# Designing a minibinder for the ferric uptake regulation protein

The target is the ferric uptake regulation protein of Bacteria division WOR-3, from a family of metal-sensing transcription regulators. The site consists of an exposed β-strand and the helix beside it. All structures and binding outcomes here are computed, and none has been measured in an assay.

Target sequence: MRNSDSTWQRLTEHKSKHGLKTSGKRSFVINYFIEADRHFTVEELYDEIKKIRPKISYSTVYRALRLLTHCGLAYECTFADAVVRYEPAHQAEHHGHLICRRCGKIIEFENDKIERLQKNVARKYGFRVSTHKLELYGLCKKCREANKERRQ

Starting binder sequence: MTEEELERIAAVPLEEFARLGRRYGVSRQGFPVQDSEGNPYELVLTFELEPDQAAALRAALAAQ

Predicted starting complex, target first:
Amino acid sequence: MRNSDSTWQRLTEHKSKHGLKTSGKRSFVINYFIEADRHFTVEELYDEIKKIRPKISYSTVYRALRLLTHCGLAYECTFADAVVRYEPAHQAEHHGHLICRRCGKIIEFENDKIERLQKNVARKYGFRVSTHKLELYGLCKKCREANKERRQ
Amino acid sequence: MTEEELERIAAVPLEEFARLGRRYGVSRQGFPVQDSEGNPYELVLTFELEPDQAAALRAALAAQ
């Protein structure tokens, strides 16, 4: 779990510039999202926070994610399954994703050799690339085991 | 999947993606791959271009 001091500074600057106030409920959602540092749909984040704060509303979670996206502190991500997810914009580094096609489990990874290969590939294109993505789709261990049982 | 397996799996598809992008203007491509146990995966590679270069590429493709 990463320290998000610079993320809080950017949010504080944005709130100062735009005169925004953050409620205790919204602050909790933002802090939880930043500290978790992974991809969420709105529904997934809501379901997790509701377990801790049962009175949290879906709209509060949605509005928190919209605020973060507007501030440049979250990115909207669409994967091949066309489902919109949000991730914190803590770092300039690009992440790879492992996605289970059956259950939708997503595992993020970072690897300097893969990042260097991606940059070298972009250079071979002659392209100036704003972002690059590496996604690996397959079955997680649980889903592979279920698939074997079904075939038997 | 280990980081070493990911590096091995990605190396050839990344080179092929560069070749396809240069020749055909491809910015997103899937590649069938396997881990060391033979489990199948699809590796999908995407480059998002700087806006000025993306506009130039679209114009060049439209002229074909």

The 64-residue binder lays its second strand along target residues S130 to Y137 and rests its first helix against the target helix. Residues numbered above 64 belong to the target, and all others mentioned belong to the binder. Each mutant is made from the running best, initially the starting design, and compared with it.

## The paired strand and the first helix

How does E50T fare against the target, compared with the running best?

Prediction: It fares far worse. Binder E50, in the loop just past the second strand, forms a backbone hydrogen bond with target R128 and packs against R128 and S130. The mutant has no reliable pose. A short, branched threonine may fail to replace that packing or may disturb the loop.

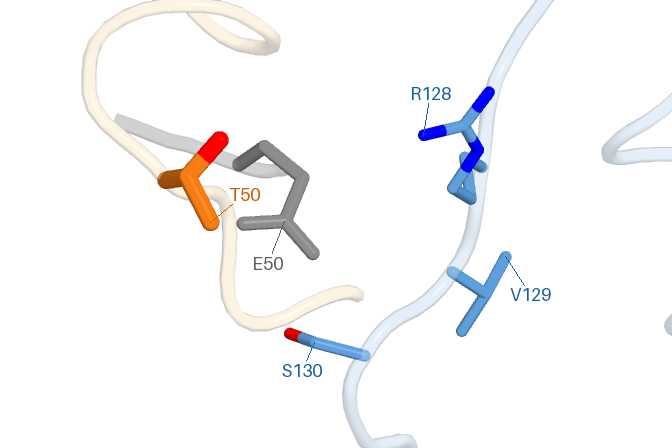
E50T beside target R128, V129 and S130, with the old side chain gray, the new one orange and target residues blue. These views use one predicted model apiece and draw its polar contacts as dashes; the discussion ignores those that don't recur across predictions.

Is A10P a cause for concern?

Prediction: Yes, binding worsens sharply. Binder A10, in the first helix, only grazes target L134, yet with proline the complex cannot be modelled with confidence. Proline lacks a backbone amide hydrogen and restricts the chain, so it probably distorts the helix.

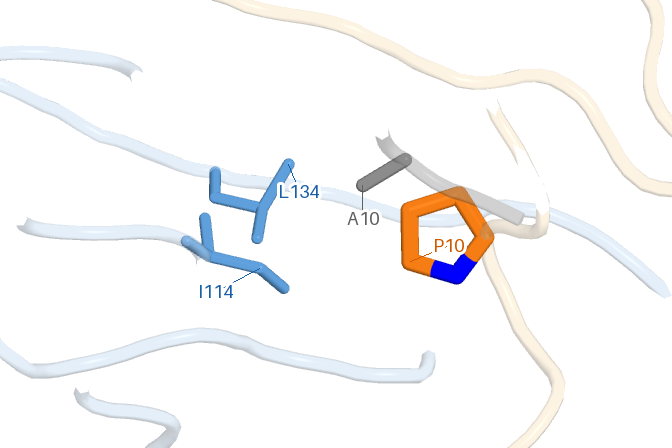
A10P with target I114 and L134.

Is V44N likely to make the binder stickier toward the target?

Prediction: No, likely less sticky. Binder V44 pairs its backbone with target E135 and packs against Y137, whereas the mutant finds no dependable pose. Valine favors strands and offers a nonpolar surface to the ring, and asparagine plausibly does both jobs less well.

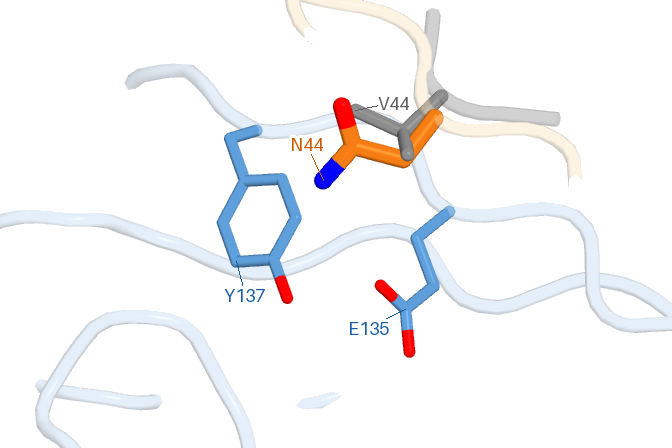
V44N with target E135 and Y137.

Which way does affinity move with F17D?

Prediction: Steeply downward. Binder F17, in the first helix, has no steady target contact, so lost contacts cannot explain why the mutant's pose becomes uncertain. The ring may support the binder's own core, where a charged aspartate would be costly.

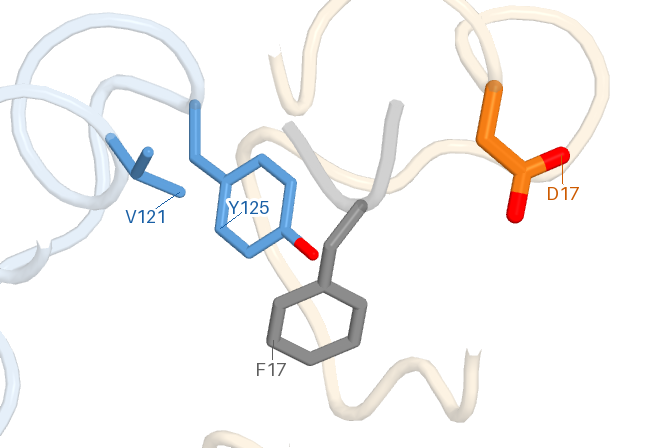
F17D laid onto the earlier design's pose, with target V121 and Y125.

How does A18L compare with the running best?

Prediction: It fares about equally. Binder A18, in the first helix, packs against target V121 and Y125, while leucine touches only V121. Along the helix, E7 gains a salt bridge with target K113 but loses its hydrogen bond to N111, among other shifts. Extra bulk seems to rearrange contacts without benefit, and alanine stays.

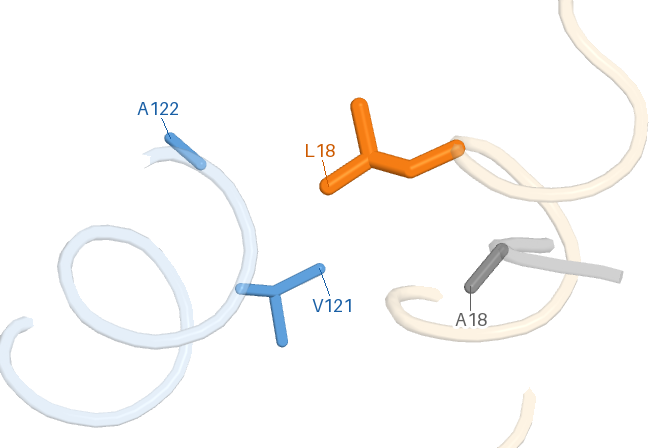
A18L with target V121 and A122, the old binder laid onto the new pose.

Is there reason to worry about T46Y/E48Y?

Prediction: Yes, binding weakens. In the paired strand, binder T46 bonds to the backbone of target K133 and packs against that residue. E48 pairs with target S130 and T131 and makes a further hydrogen bond to T131. The double mutant has no trustworthy pose. The bulky rings may crowd the pairing, but neither mutation can be blamed individually.

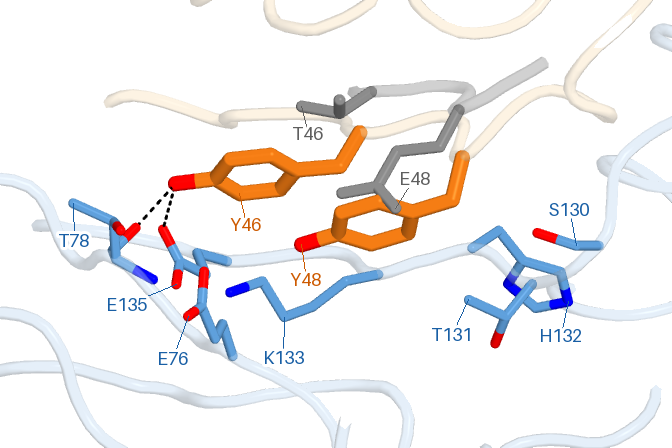
T46Y/E48Y with target residues including S130, T131, H132 and K133.

Should R19E make the binder hold the target more tightly?

Prediction: Yes, likely more tightly. Binder R19, in the first helix, just brushes target Y125, and glutamate makes no steady contact, so the contacts do not explain the gain. The charge reversal might suit a target helix bearing lysines such as K124. R19E is carried forward.

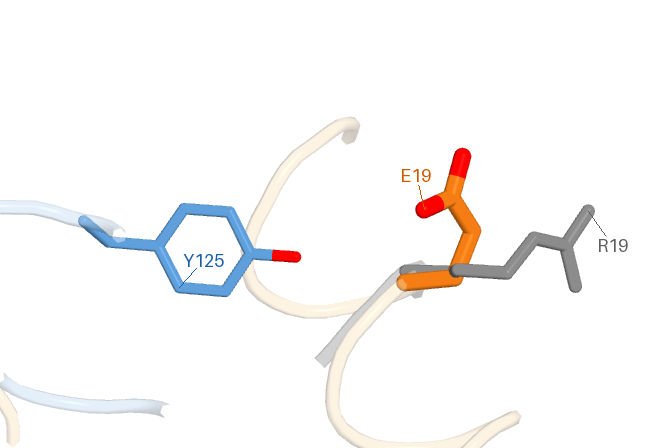
R19E with target Y125.

## Between the target's helix and strand

In which direction does F47W shift affinity?

Prediction: Strongly upward. In the running best, binder F47 reaches from the paired strand to target V121 and H132. Tryptophan keeps both contacts, adds A122, F127 and V129, and hydrogen-bonds to Q118. The larger ring appears to fill this mostly nonpolar pocket more completely, while its NH offers a polar partner. Elsewhere, binder E4 gains a salt bridge with target K113 and E7 loses touch with N111. F47W joins R19E in the running best.

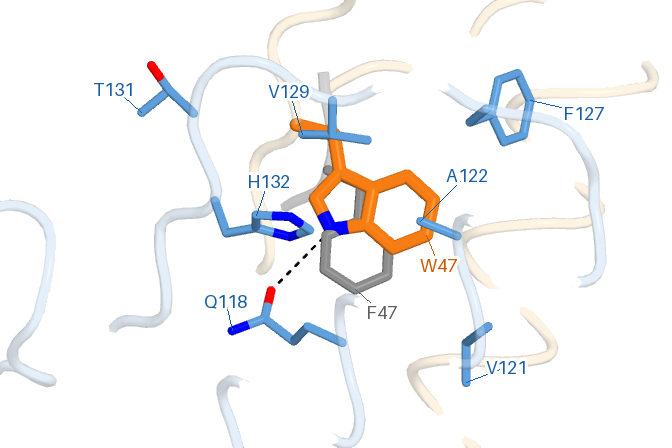
F47W among target Q118, V121, A122, F127, V129 and H132.

How does W47M fare against the target?

Prediction: It fares far worse. Methionine at binder position 47 packs only against target Q118 and V129, giving up the hydrogen bond and the contacts with V121, A122, F127 and H132. Being nonpolar seems insufficient here. Taken with phenylalanine, the result suggests that the pocket favors a broad, rigid ring, and tryptophan stays.

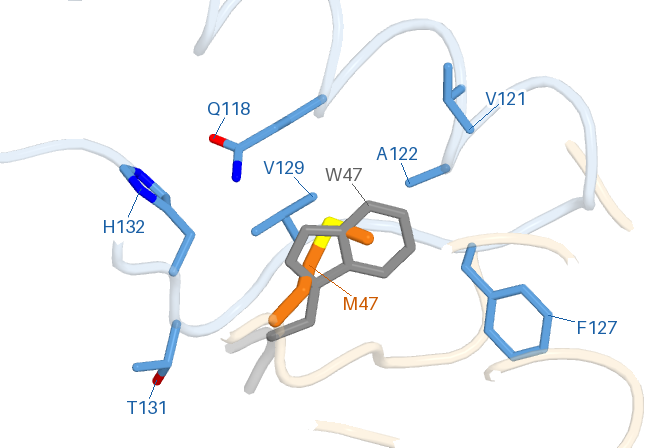
W47M among target Q118, V121, A122, F127, V129 and H132.

Is G21M/Q53S a cause for concern?

Prediction: No, it should enhance binding. Binder G21, in the first helix, scarcely reaches target F127, whereas methionine packs against it. In the second helix, Q53 bonds to the backbone of target G126 and R128 and leans on F127. Serine keeps only the R128 bond and packs against that residue. Binder R22 also gains contact with target Y125 and F127. Better burial of F127 may be the reason, although the two mutations' shares cannot be separated here. Both are carried forward.

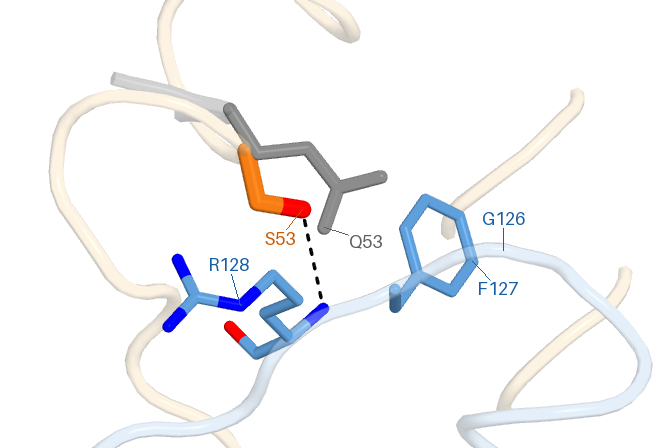
Q53S with target G126, F127 and R128, the old binder laid onto the new pose.

Is Y41M likely to make the binder stickier?

Prediction: No, likely unchanged. Binder Y41, early in the paired strand, packs against target L98, L136, Y137 and G138 and hydrogen-bonds to R144. Methionine retains only L136 and Y137, suggesting that the other contacts are dispensable in the model. With no gain, tyrosine stays.

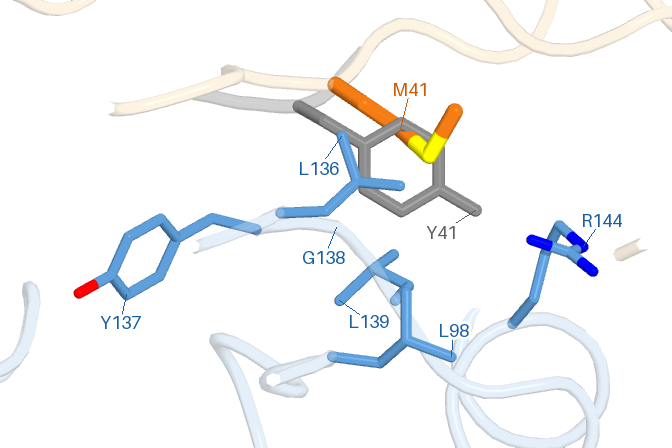
Y41M with target L98, L136, Y137, G138 and R144.

Which way does affinity move with M21S?

Prediction: Steeply downward. Binder M21 packs against target F127, while serine has no steady contact. The salt bridge from binder D52 to target R128 also disappears, as does the packing of S53 on R128. This supports a real role for the long nonpolar side chain, at least alongside S53, and methionine stays.

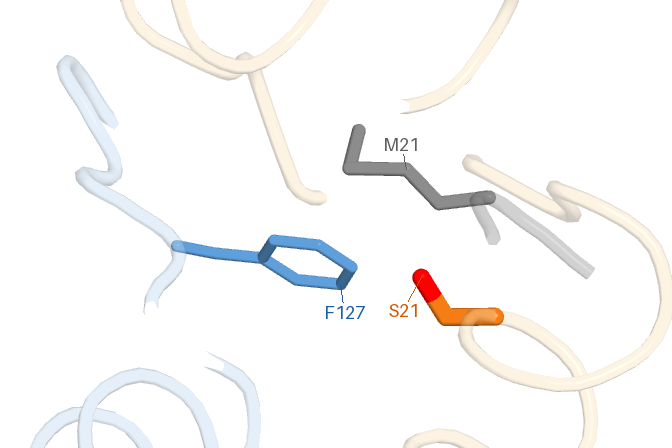
M21S with target F127.

## The polar rim and the ends of the strand

How does D52E compare with the running best?

Prediction: It fares about equally. At binder position 52, in the second helix, either acid forms a salt bridge with target R128. The mutant also gains a bridge from E50 to R128, without an overall advantage. The flexible arginine seems to accommodate either length, and aspartate stays.

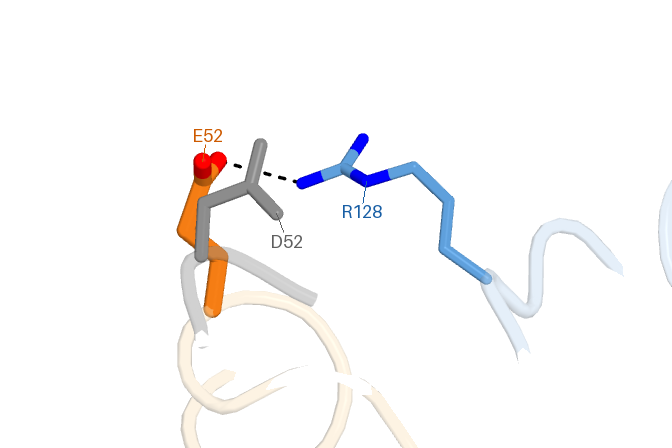
D52E with target R128.

Is there reason to worry about S27T/P40E?

Prediction: No, it seems to leave binding alone. Neither serine nor threonine at binder loop position 27 steadily contacts the target. At position 40, near the start of the paired strand, proline and glutamate both just skim target Y137 and G138. Such marginal contact fits the neutral result, and neither mutation is kept.

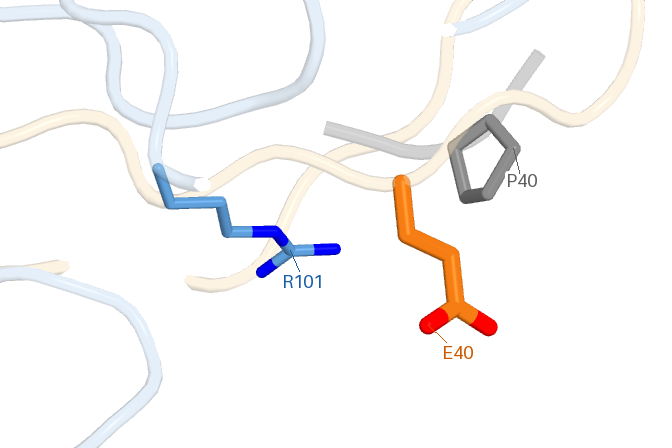
P40E with target R101.

Should R22Q/P40E make the binder hold the target more tightly?

Prediction: No, likely about the same. Glutamine at binder position 22, in the first helix, packs against target Y125 and F127 just as arginine does, and E40 again only skims Y137 and G138. Packing at position 22 therefore appears not to need a positive charge. The running best is unchanged.

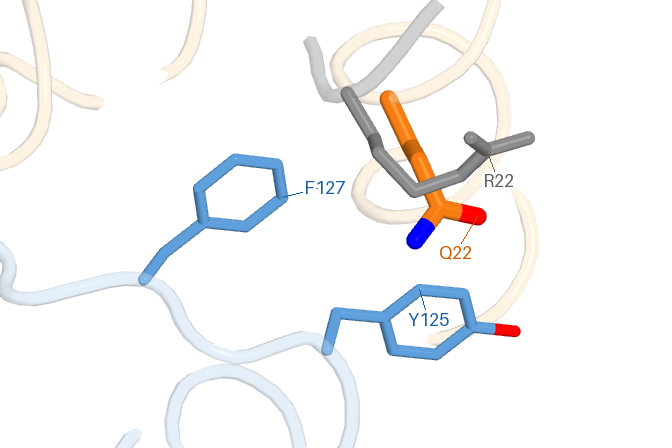
R22Q with target Y125 and F127.

In which direction does E42T/L49E shift affinity?

Prediction: Far downward. In the paired strand, binder E42 forms a salt bridge with target R101 and a backbone bond with Y137, while L49 packs against target F127 and V129. The mutant yields no credible pose. Threonine removes the bridging charge and glutamate puts a charge against a nonpolar patch, so either or both could be responsible.

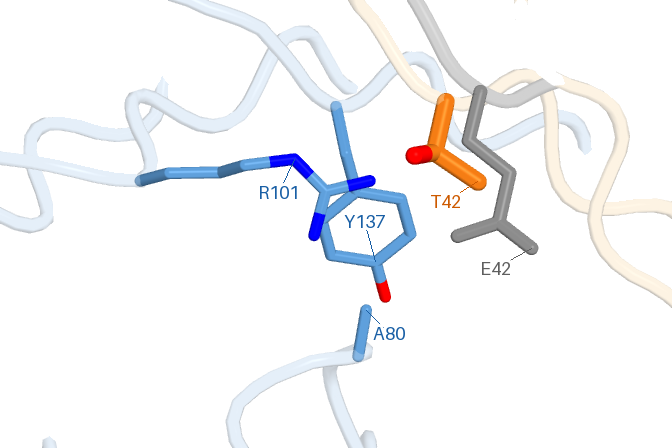
E42T laid onto the earlier design's pose, with target A80, R101 and Y137.

## What this target wants from a binder

The overall best design carries R19E/G21M/F47W/Q53S. It is predicted to bind far better than the starting design, and its interface is modelled with confidence.

Final binder sequence: MTEEELERIAAVPLEEFAELMRRYGVSRQGFPVQDSEGNPYELVLTWELEPDSAAALRAALAAQ

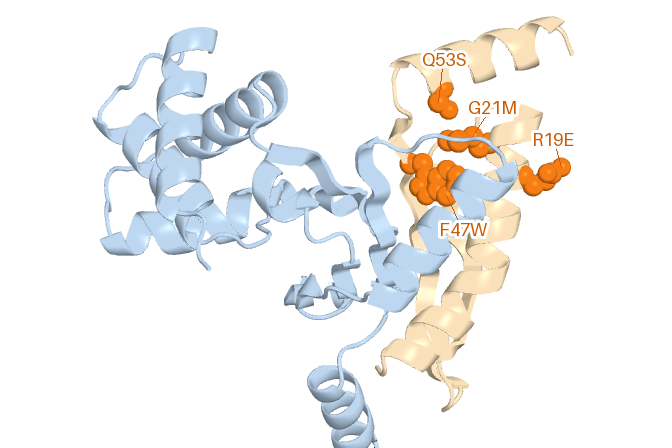
The whole final complex, with the target pale blue, the binder pale orange and side chains that differ from the start as orange spheres.

The predictions favor a binder strand that pairs with the target backbone through positions 42, 44, 46 and 48, with strand-friendly valine at 44 and glutamate at 50 continuing the pairing against target R128. Beside it, they favor nonpolar cover for target V121, A122, F127 and V129. Tryptophan is the best of the side chains tried at binder position 47, methionine at 21 covers F127, and L49 adjoins both target F127 and V129.

Around this core, the favored design has acids at binder positions 42 and 52, facing target R101 and R128, and prefers glutamate to arginine at 19 for reasons the contacts leave open. Positions 18, 22, 27, 40, 41 and 52 tolerate the substitutions tried without predicted gain.

The predictions argue against proline at binder position 10, aspartate at 17, serine at 21, asparagine at 44, methionine at 47 and threonine at 50. They also disfavor the combinations T46Y/E48Y and E42T/L49E. Even residues that make little or no target contact deserve care, since they may hold the binder in shape.